# Tuning a minibinder against an anti-sigma factor antagonist

The target is an anti-sigma factor antagonist from Succinivibrionaceae.

Target sequence: MQVTTSKLENKTLFAIDGRIDATTAPQLENTMLGKTQEASEAVLVDFSNVEYISSAGLRTMLKLAKLCNSKKLALRLFGLKPNVLEVFKVSGFSGIIKINADLNEALSSL

Starting binder: SFWYLLLDDDEEVIDLILRFIDLVLEYREKFGKKNAPFMERAMKEMYRWFIKYRNGEISYDEFLRKLREILERVKKEFREAEAKANQ

Here is the predicted structure of the unmutated complex.
Amino acid sequence: MQVTTSKLENKTLFAIDGRIDATTAPQLENTMLGKTQEASEAVLVDFSNVEYISSAGLRTMLKLAKLCNSKKLALRLFGLKPNVLEVFKVSGFSGIIKINADLNEALSSL
Amino acid sequence: SFWYLLLDDDEEVIDLILRFIDLVLEYREKFGKKNAPFMERAMKEMYRWFIKYRNGEISYDEFLRKLREILERVKKEFREAEAKANQ
């Protein structure tokens, strides 16, 4: 599992590649929460190369959402594959974290 | 809604809810893409106990105890569903 951080204007973009499970979630969490301390305006998370997410991954995304809320940052996830999107829907996370189809839609929603 | 329980800053409440979500996802993988009725009832029950806690009708410790009881009951109901499927 790899996570890359980049800036898009005043927004922070995380791109995740691989599986998000109990083994990989700690690295993802440390990177995203650390970089979000320095973020402004919005945090965008690219899920287009994410193959799988477990409840450990959902916990990581919840922590990110709470941090963004406390810092008044918008949070958008995008590019979720059908199997991963289903996990967010079944767990109800789609009701508390905004998910868009792609980057352009995420940016338009800000 | 059930999900505002996840907005609580309490790590123990969040942990219990996520452990319940693990069971829901495991059940769906084993029995198809539908929720078991007993899991939907558990979601509603957890929400009702949360409302009582928020309104001061029960203590924090009692709320946690109710969540743990619900989780254990769901585990038992899941094992029973697995046993019937193997008959």

All structures and effects described here are model predictions, and none has been checked by experiment.

## Along the binder's second helix

The first mutant is Glu11→Asp, at a helix 2 position that forms a salt bridge with the target's Arg59. The predicted effect is neutral, so the starting sequence remains the working design. The shorter acid keeps the bridge, although the binder shifts and helix 1 loses some contacts.

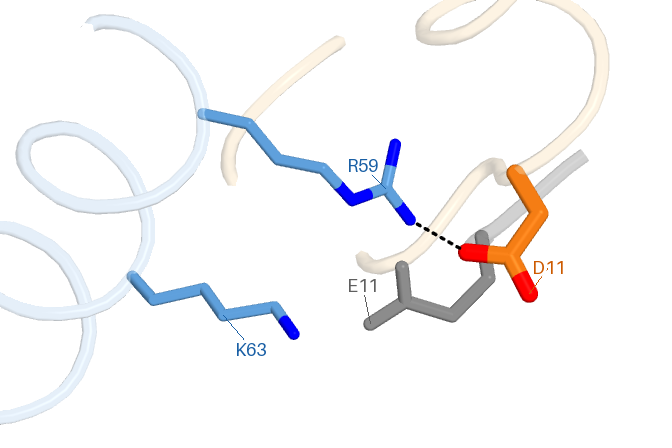
Glu11→Asp beside the target's Arg59 and Lys63, with the old side chain in gray, the new one in orange and target residues in blue. Throughout, dashed lines are the polar contacts of just the one model drawn; the text goes by what most predictions agree on, which may be fewer bonds.

Tyr27→Phe + Lys30→Arg alters two helix 2 residues with no lasting target contact. Predicted binding is essentially unchanged, and the pair is set aside. Neither replacement engages the target. The binder's Glu11 loses its salt bridge, suggesting that this link is dispensable.

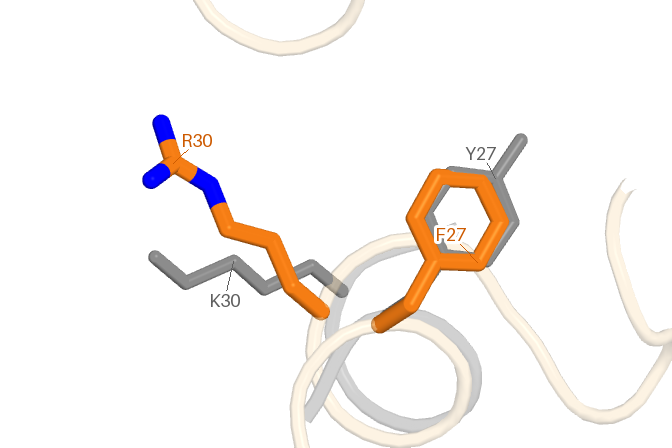
Tyr27→Phe + Lys30→Arg, with no target residue near enough to draw.

Glu11→Lys + Arg28→Glu reverses two charges. Glu11 pairs with the target's Arg59, while Arg28 pairs with its Glu86 and rests against its Val90. The predicted effect is strongly negative, and the mutant is dropped. It has no reliable docked arrangement. Both changes would bring like charges together, a plausible cause, though their shares cannot be separated.

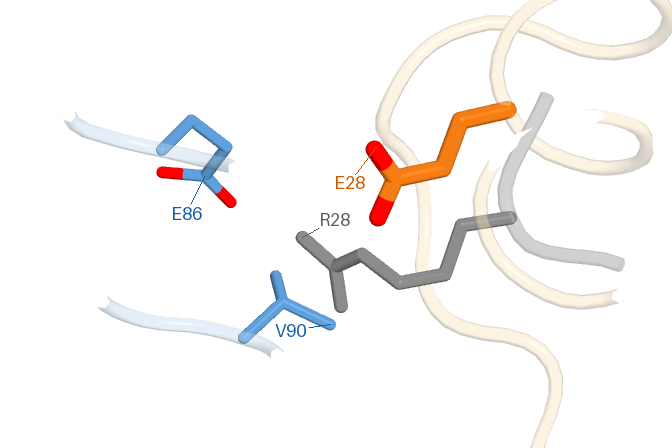
Arg28→Glu with the target's Glu86 and Val90.

Ile14→Val trims a helix 2 side chain that lies against the target's Leu62. By the score, the mutant is level with the working design, which stays. Valine only grazes the target's Leu62 and Lys66, and the Glu11 bridge disappears again. A snug fit here seems optional.

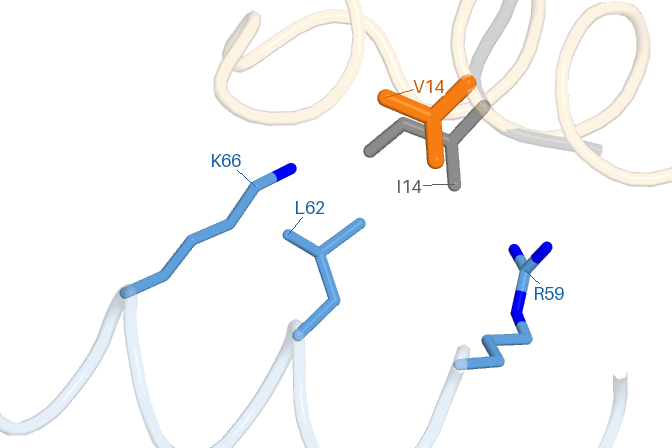
Ile14→Val near the target's Arg59, Leu62 and Lys66.

Ile21→Val makes the same trim farther along the helix, against the target's Ser91. Predicted binding holds steady, and the change is not kept. Valine meets the target's Ser55, Leu58 and Ser91, while other contacts come and go, perhaps canceling out.

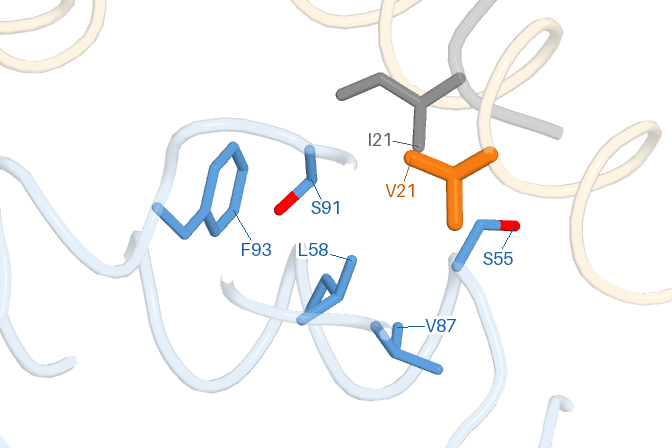
Ile21→Val among the target's Ser55, Leu58, Val87, Ser91 and Phe93.

## Where helices 1 and 2 meet the target

In Leu7→Ile + Leu18→Arg, the original helix 1 leucine just brushes the target's Lys66, while Leu18 in helix 2 nestles against its Arg59 and Phe93. The pair is predicted to destabilize the complex severely and is discarded. No dependable binding mode emerges. Arg18 is the likelier culprit, since it would put a positive charge beside another arginine and an aromatic ring, but it is not tested alone.

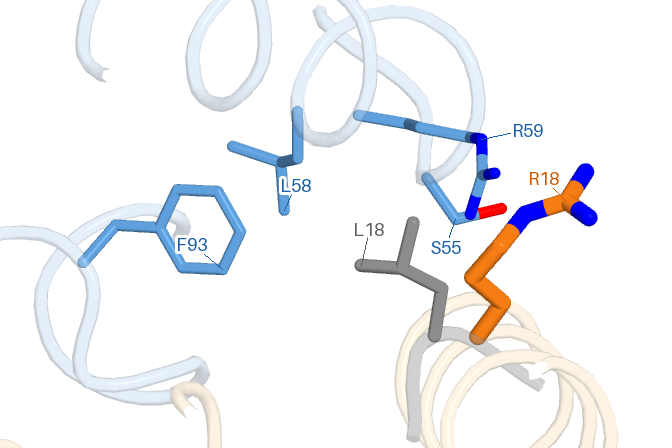
Leu18→Arg with the target's Ser55, Leu58, Arg59 and Phe93.

Next comes Leu6→Ile + Asp22→Ala. Leu6, in helix 1, touches the target's Leu62, Phe93 and Ile96 and makes a backbone hydrogen bond with its Lys66. Asp22, in helix 2, hydrogen-bonds to the target's Ser55. The predicted effect is negligible, leaving the working design as it is. Surprisingly, Ile6 makes no persistent contact and Ala22 hardly reaches Ser55. The binder's Trp3 gains contact with the target's Phe93, which may compensate.

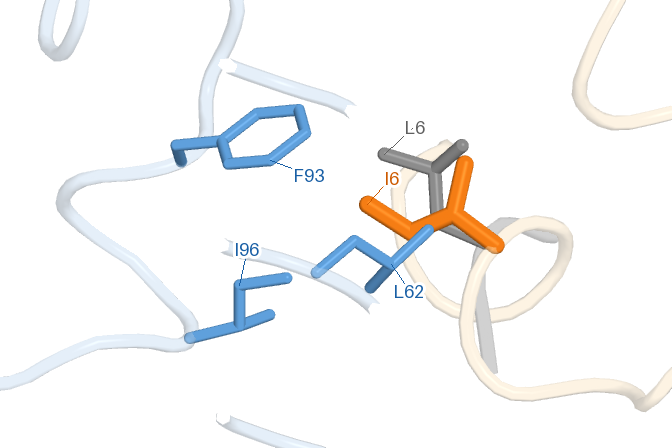
Leu6→Ile near the target's Leu62, Phe93 and Ile96.

Glu11→Leu + Leu18→Glu swaps the chemistry of two residues bordering the target's Arg59, the salt-bridging acid and the leucine that also touches its Phe93. This mutant is inferior by the score and is left behind. Its placement is too uncertain to read contacts from. Since the Glu11 bridge appears expendable, the likelier problem is burying a charge at position 18, even one opposite to the arginine's.

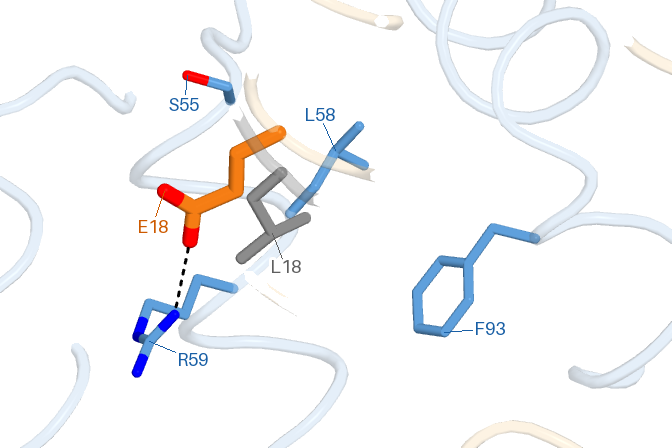
Leu18→Glu with the target's Ser55, Leu58, Arg59 and Phe93.

Trp3→Lys replaces a large helix 1 ring that leans on the target's Ser91 and Gly92. Predicted binding is stronger, and this mutant becomes the working design. Lysine lies against the target's Ile96 instead. Its flexible hydrocarbon stem may suit this edge better than a rigid ring, though the contacts alone do not settle why.

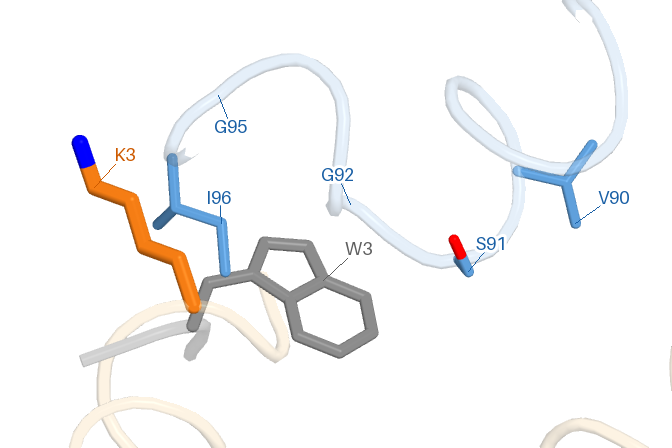
Trp3→Lys near the target's Val90, Ser91, Gly92, Gly95 and Ile96.

Leu6→Gln + Leu7→Gln makes two helix 1 residues polar. Leu6 has the contacts described above, and Leu7 now touches the target's Ile96. The predicted effect is negative, so both leucines stay. The binder shifts, and neither glutamine holds on to the target. Amides are probably a poor match for this greasy patch.

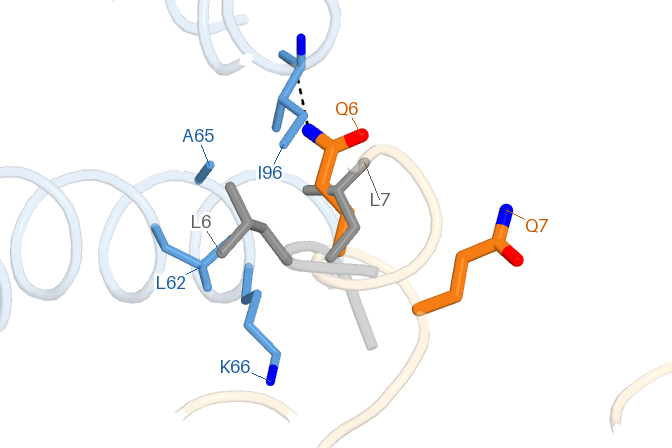
Leu6→Gln + Leu7→Gln near the target's Leu62, Ala65, Lys66 and Ile96, with the old binder overlaid on the new pose.

Leu6→Phe + Leu7→Gln revisits the same leucines, which share the target's Ile96. Predicted binding is weaker, and the mutant is passed over. Phenylalanine keeps contact with the target's Leu62, Phe93 and Ile96 but lacks the backbone bond to Lys66, while Gln7 again finds no partner. Glutamine at position 7 is common to both setbacks, which implicates it without isolating it.

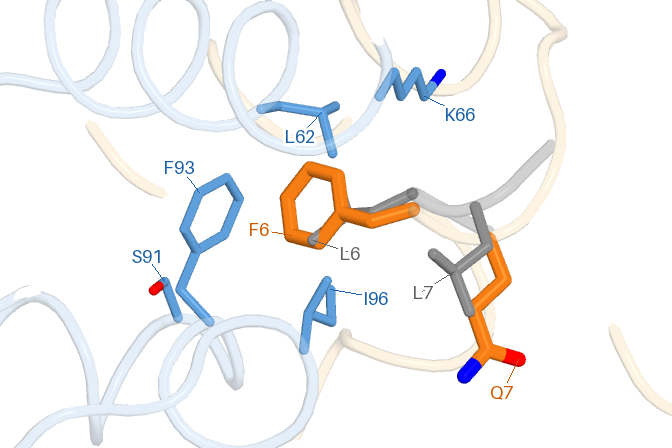
Leu6→Phe + Leu7→Gln with the target's Leu62, Lys66, Ser91, Phe93 and Ile96.

Ile14→Tyr + Asp22→Tyr places rings where helix 2 contacts the target's Leu62 and hydrogen-bonds to its Ser55. The mutant is far inferior by the score and goes no further. The model cannot place it with any certainty. Both positions tolerated smaller residues, so crowding at one or both is a reasonable guess.

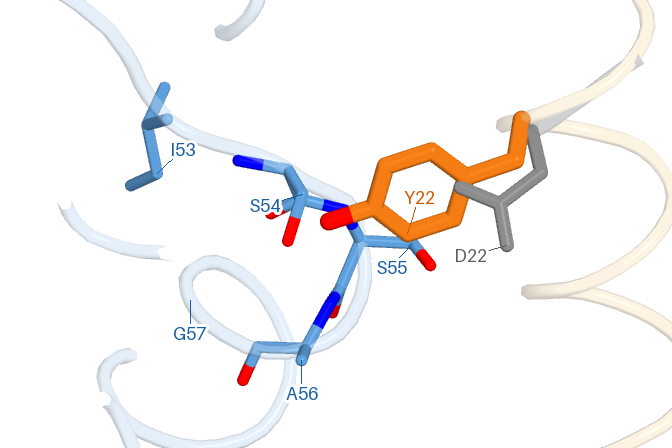
Asp22→Tyr overlaid on the earlier design's pose, beside the target's Ile53, Ser54, Ser55, Ala56 and Gly57.

## Around the rim of the interface

Ile17→Tyr + Met43→Gln changes residues in helices 2 and 3, neither in regular contact with the target. The pair is predicted to stabilize the complex, and both changes join the working design. Tyr17 hydrogen-bonds to the backbone of the target's Ser91, and Gln43 skims its Val90. The binder loses the Leu6 backbone bond and the Glu11 bridge. Tyrosine's long reach and hydroxyl could explain the gain, but Gln43 may contribute too.

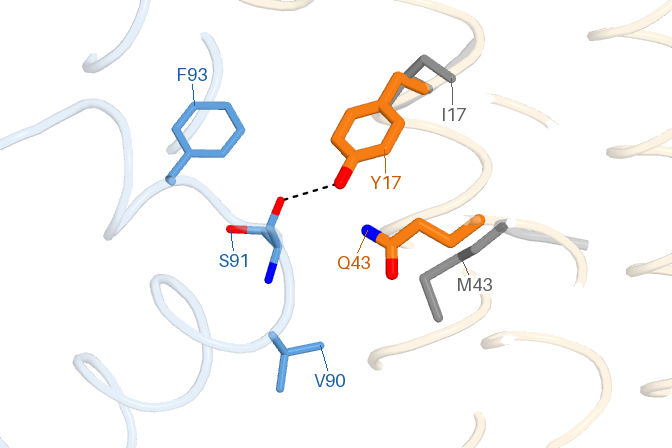
Ile17→Tyr + Met43→Gln with the target's Val90, Ser91 and Phe93.

Asp9→Gly removes a side chain from the loop between helices 1 and 2, where it currently forms a salt bridge with the target's Lys66. The predicted effect is positive, and the glycine is carried forward. It makes only glancing contact with Lys66, whose backbone bond passes from the binder's Asp8 to Leu6. The binder's Leu18 also gains the target's Ser55 and Leu58. Glycine's backbone freedom may let both helices settle more comfortably.

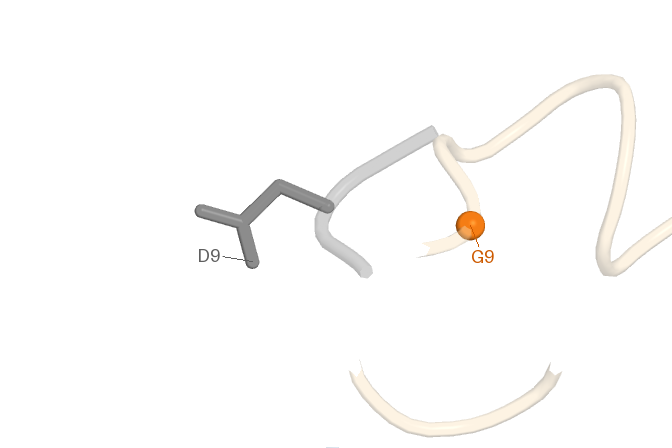
Asp9→Gly, with the old binder overlaid on the new pose and no target residue close enough to show.

Gly9→Asp + Tyr17→Ala replaces the loop glycine beside the target's Lys66 and the tyrosine bonded to its Ser91. Predicted binding weakens, so the working design keeps both. Neither new residue maintains a contact. The binder's Leu6 loses its backbone bond and Leu18 loses the target's Leu58, despite new contacts from Lys3 and Asp8. Undoing the glycine could account for the decline, so the tyrosine's own value remains uncertain.

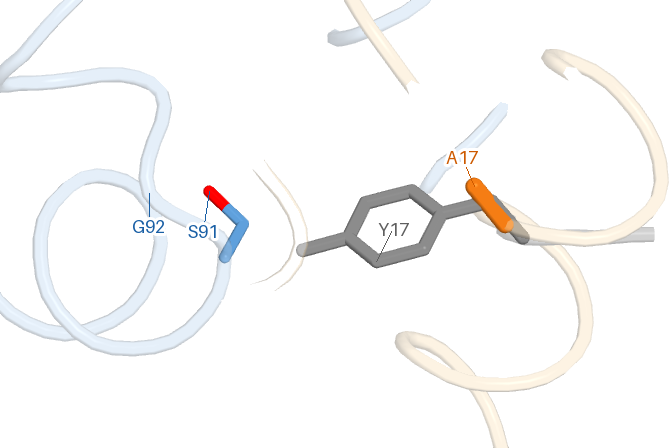
Tyr17→Ala beside the target's Ser91 and Gly92.

Phe2→Tyr adds a hydroxyl to a helix 1 residue that does not hold the target. The predicted effect is neutral, and phenylalanine stays. Tyrosine finds no partner either, which probably explains the indifference.

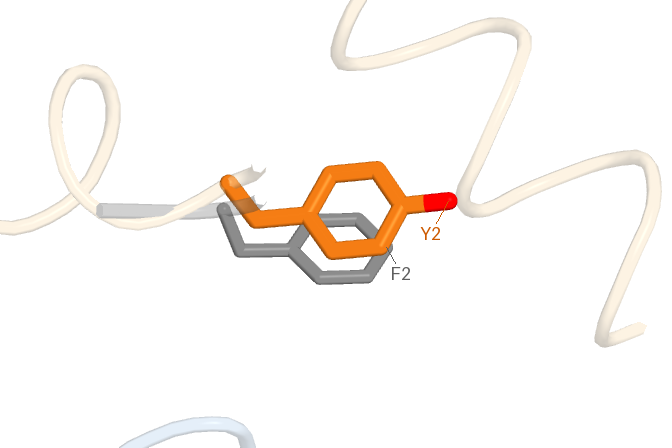
Phe2→Tyr, with no target residue within drawing range.

## The interface as a whole

The best design carries Trp3→Lys + Asp9→Gly + Ile17→Tyr + Met43→Gln. Its predicted binding is much stronger than the starting binder's, and its interface is modeled with confidence.

Final binder: SFKYLLLDGDEEVIDLYLRFIDLVLEYREKFGKKNAPFMERAQKEMYRWFIKYRNGEISYDEFLRKLREILERVKKEFREAEAKANQ

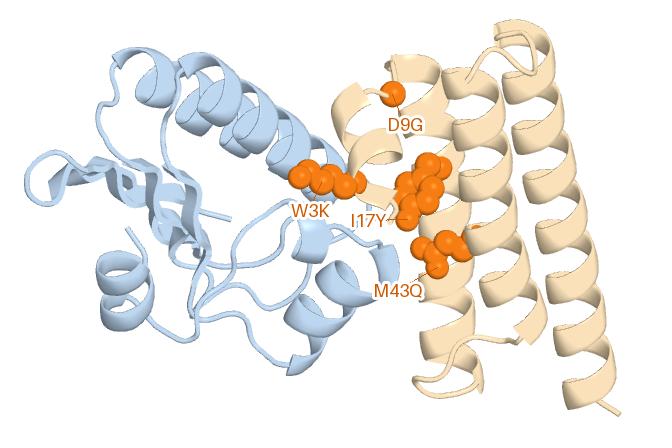
The final complex, with the target in pale blue, the binder in pale orange and side chains that differ from the start as orange spheres.

The predictions favor a nonpolar core, with the binder's Leu18 against the target's Ser55, Leu58, Arg59 and Phe93. Medium-sized aliphatic side chains at binder positions 14, 21 and 25 extend it over the target's Leu62, Ser91 and Val87. Helix 1 covers the target's Ile96 with Leu6, Leu7 and Lys3, the last preferred over tryptophan.

Around that core, the favored design pairs the binder's Asp15 with the target's Arg59, Arg28 with Glu86, Asp22 with Ser55, and Tyr17 with the Ser91 backbone. Glycine at binder position 9 is preferred even over a salt-bridging aspartate.

Judging from mutants with paired changes, the predictions argue against a charge at binder position 18, glutamine at 7, bulky rings at 14 and 22 together, and like charges facing the target's Arg59 and Glu86.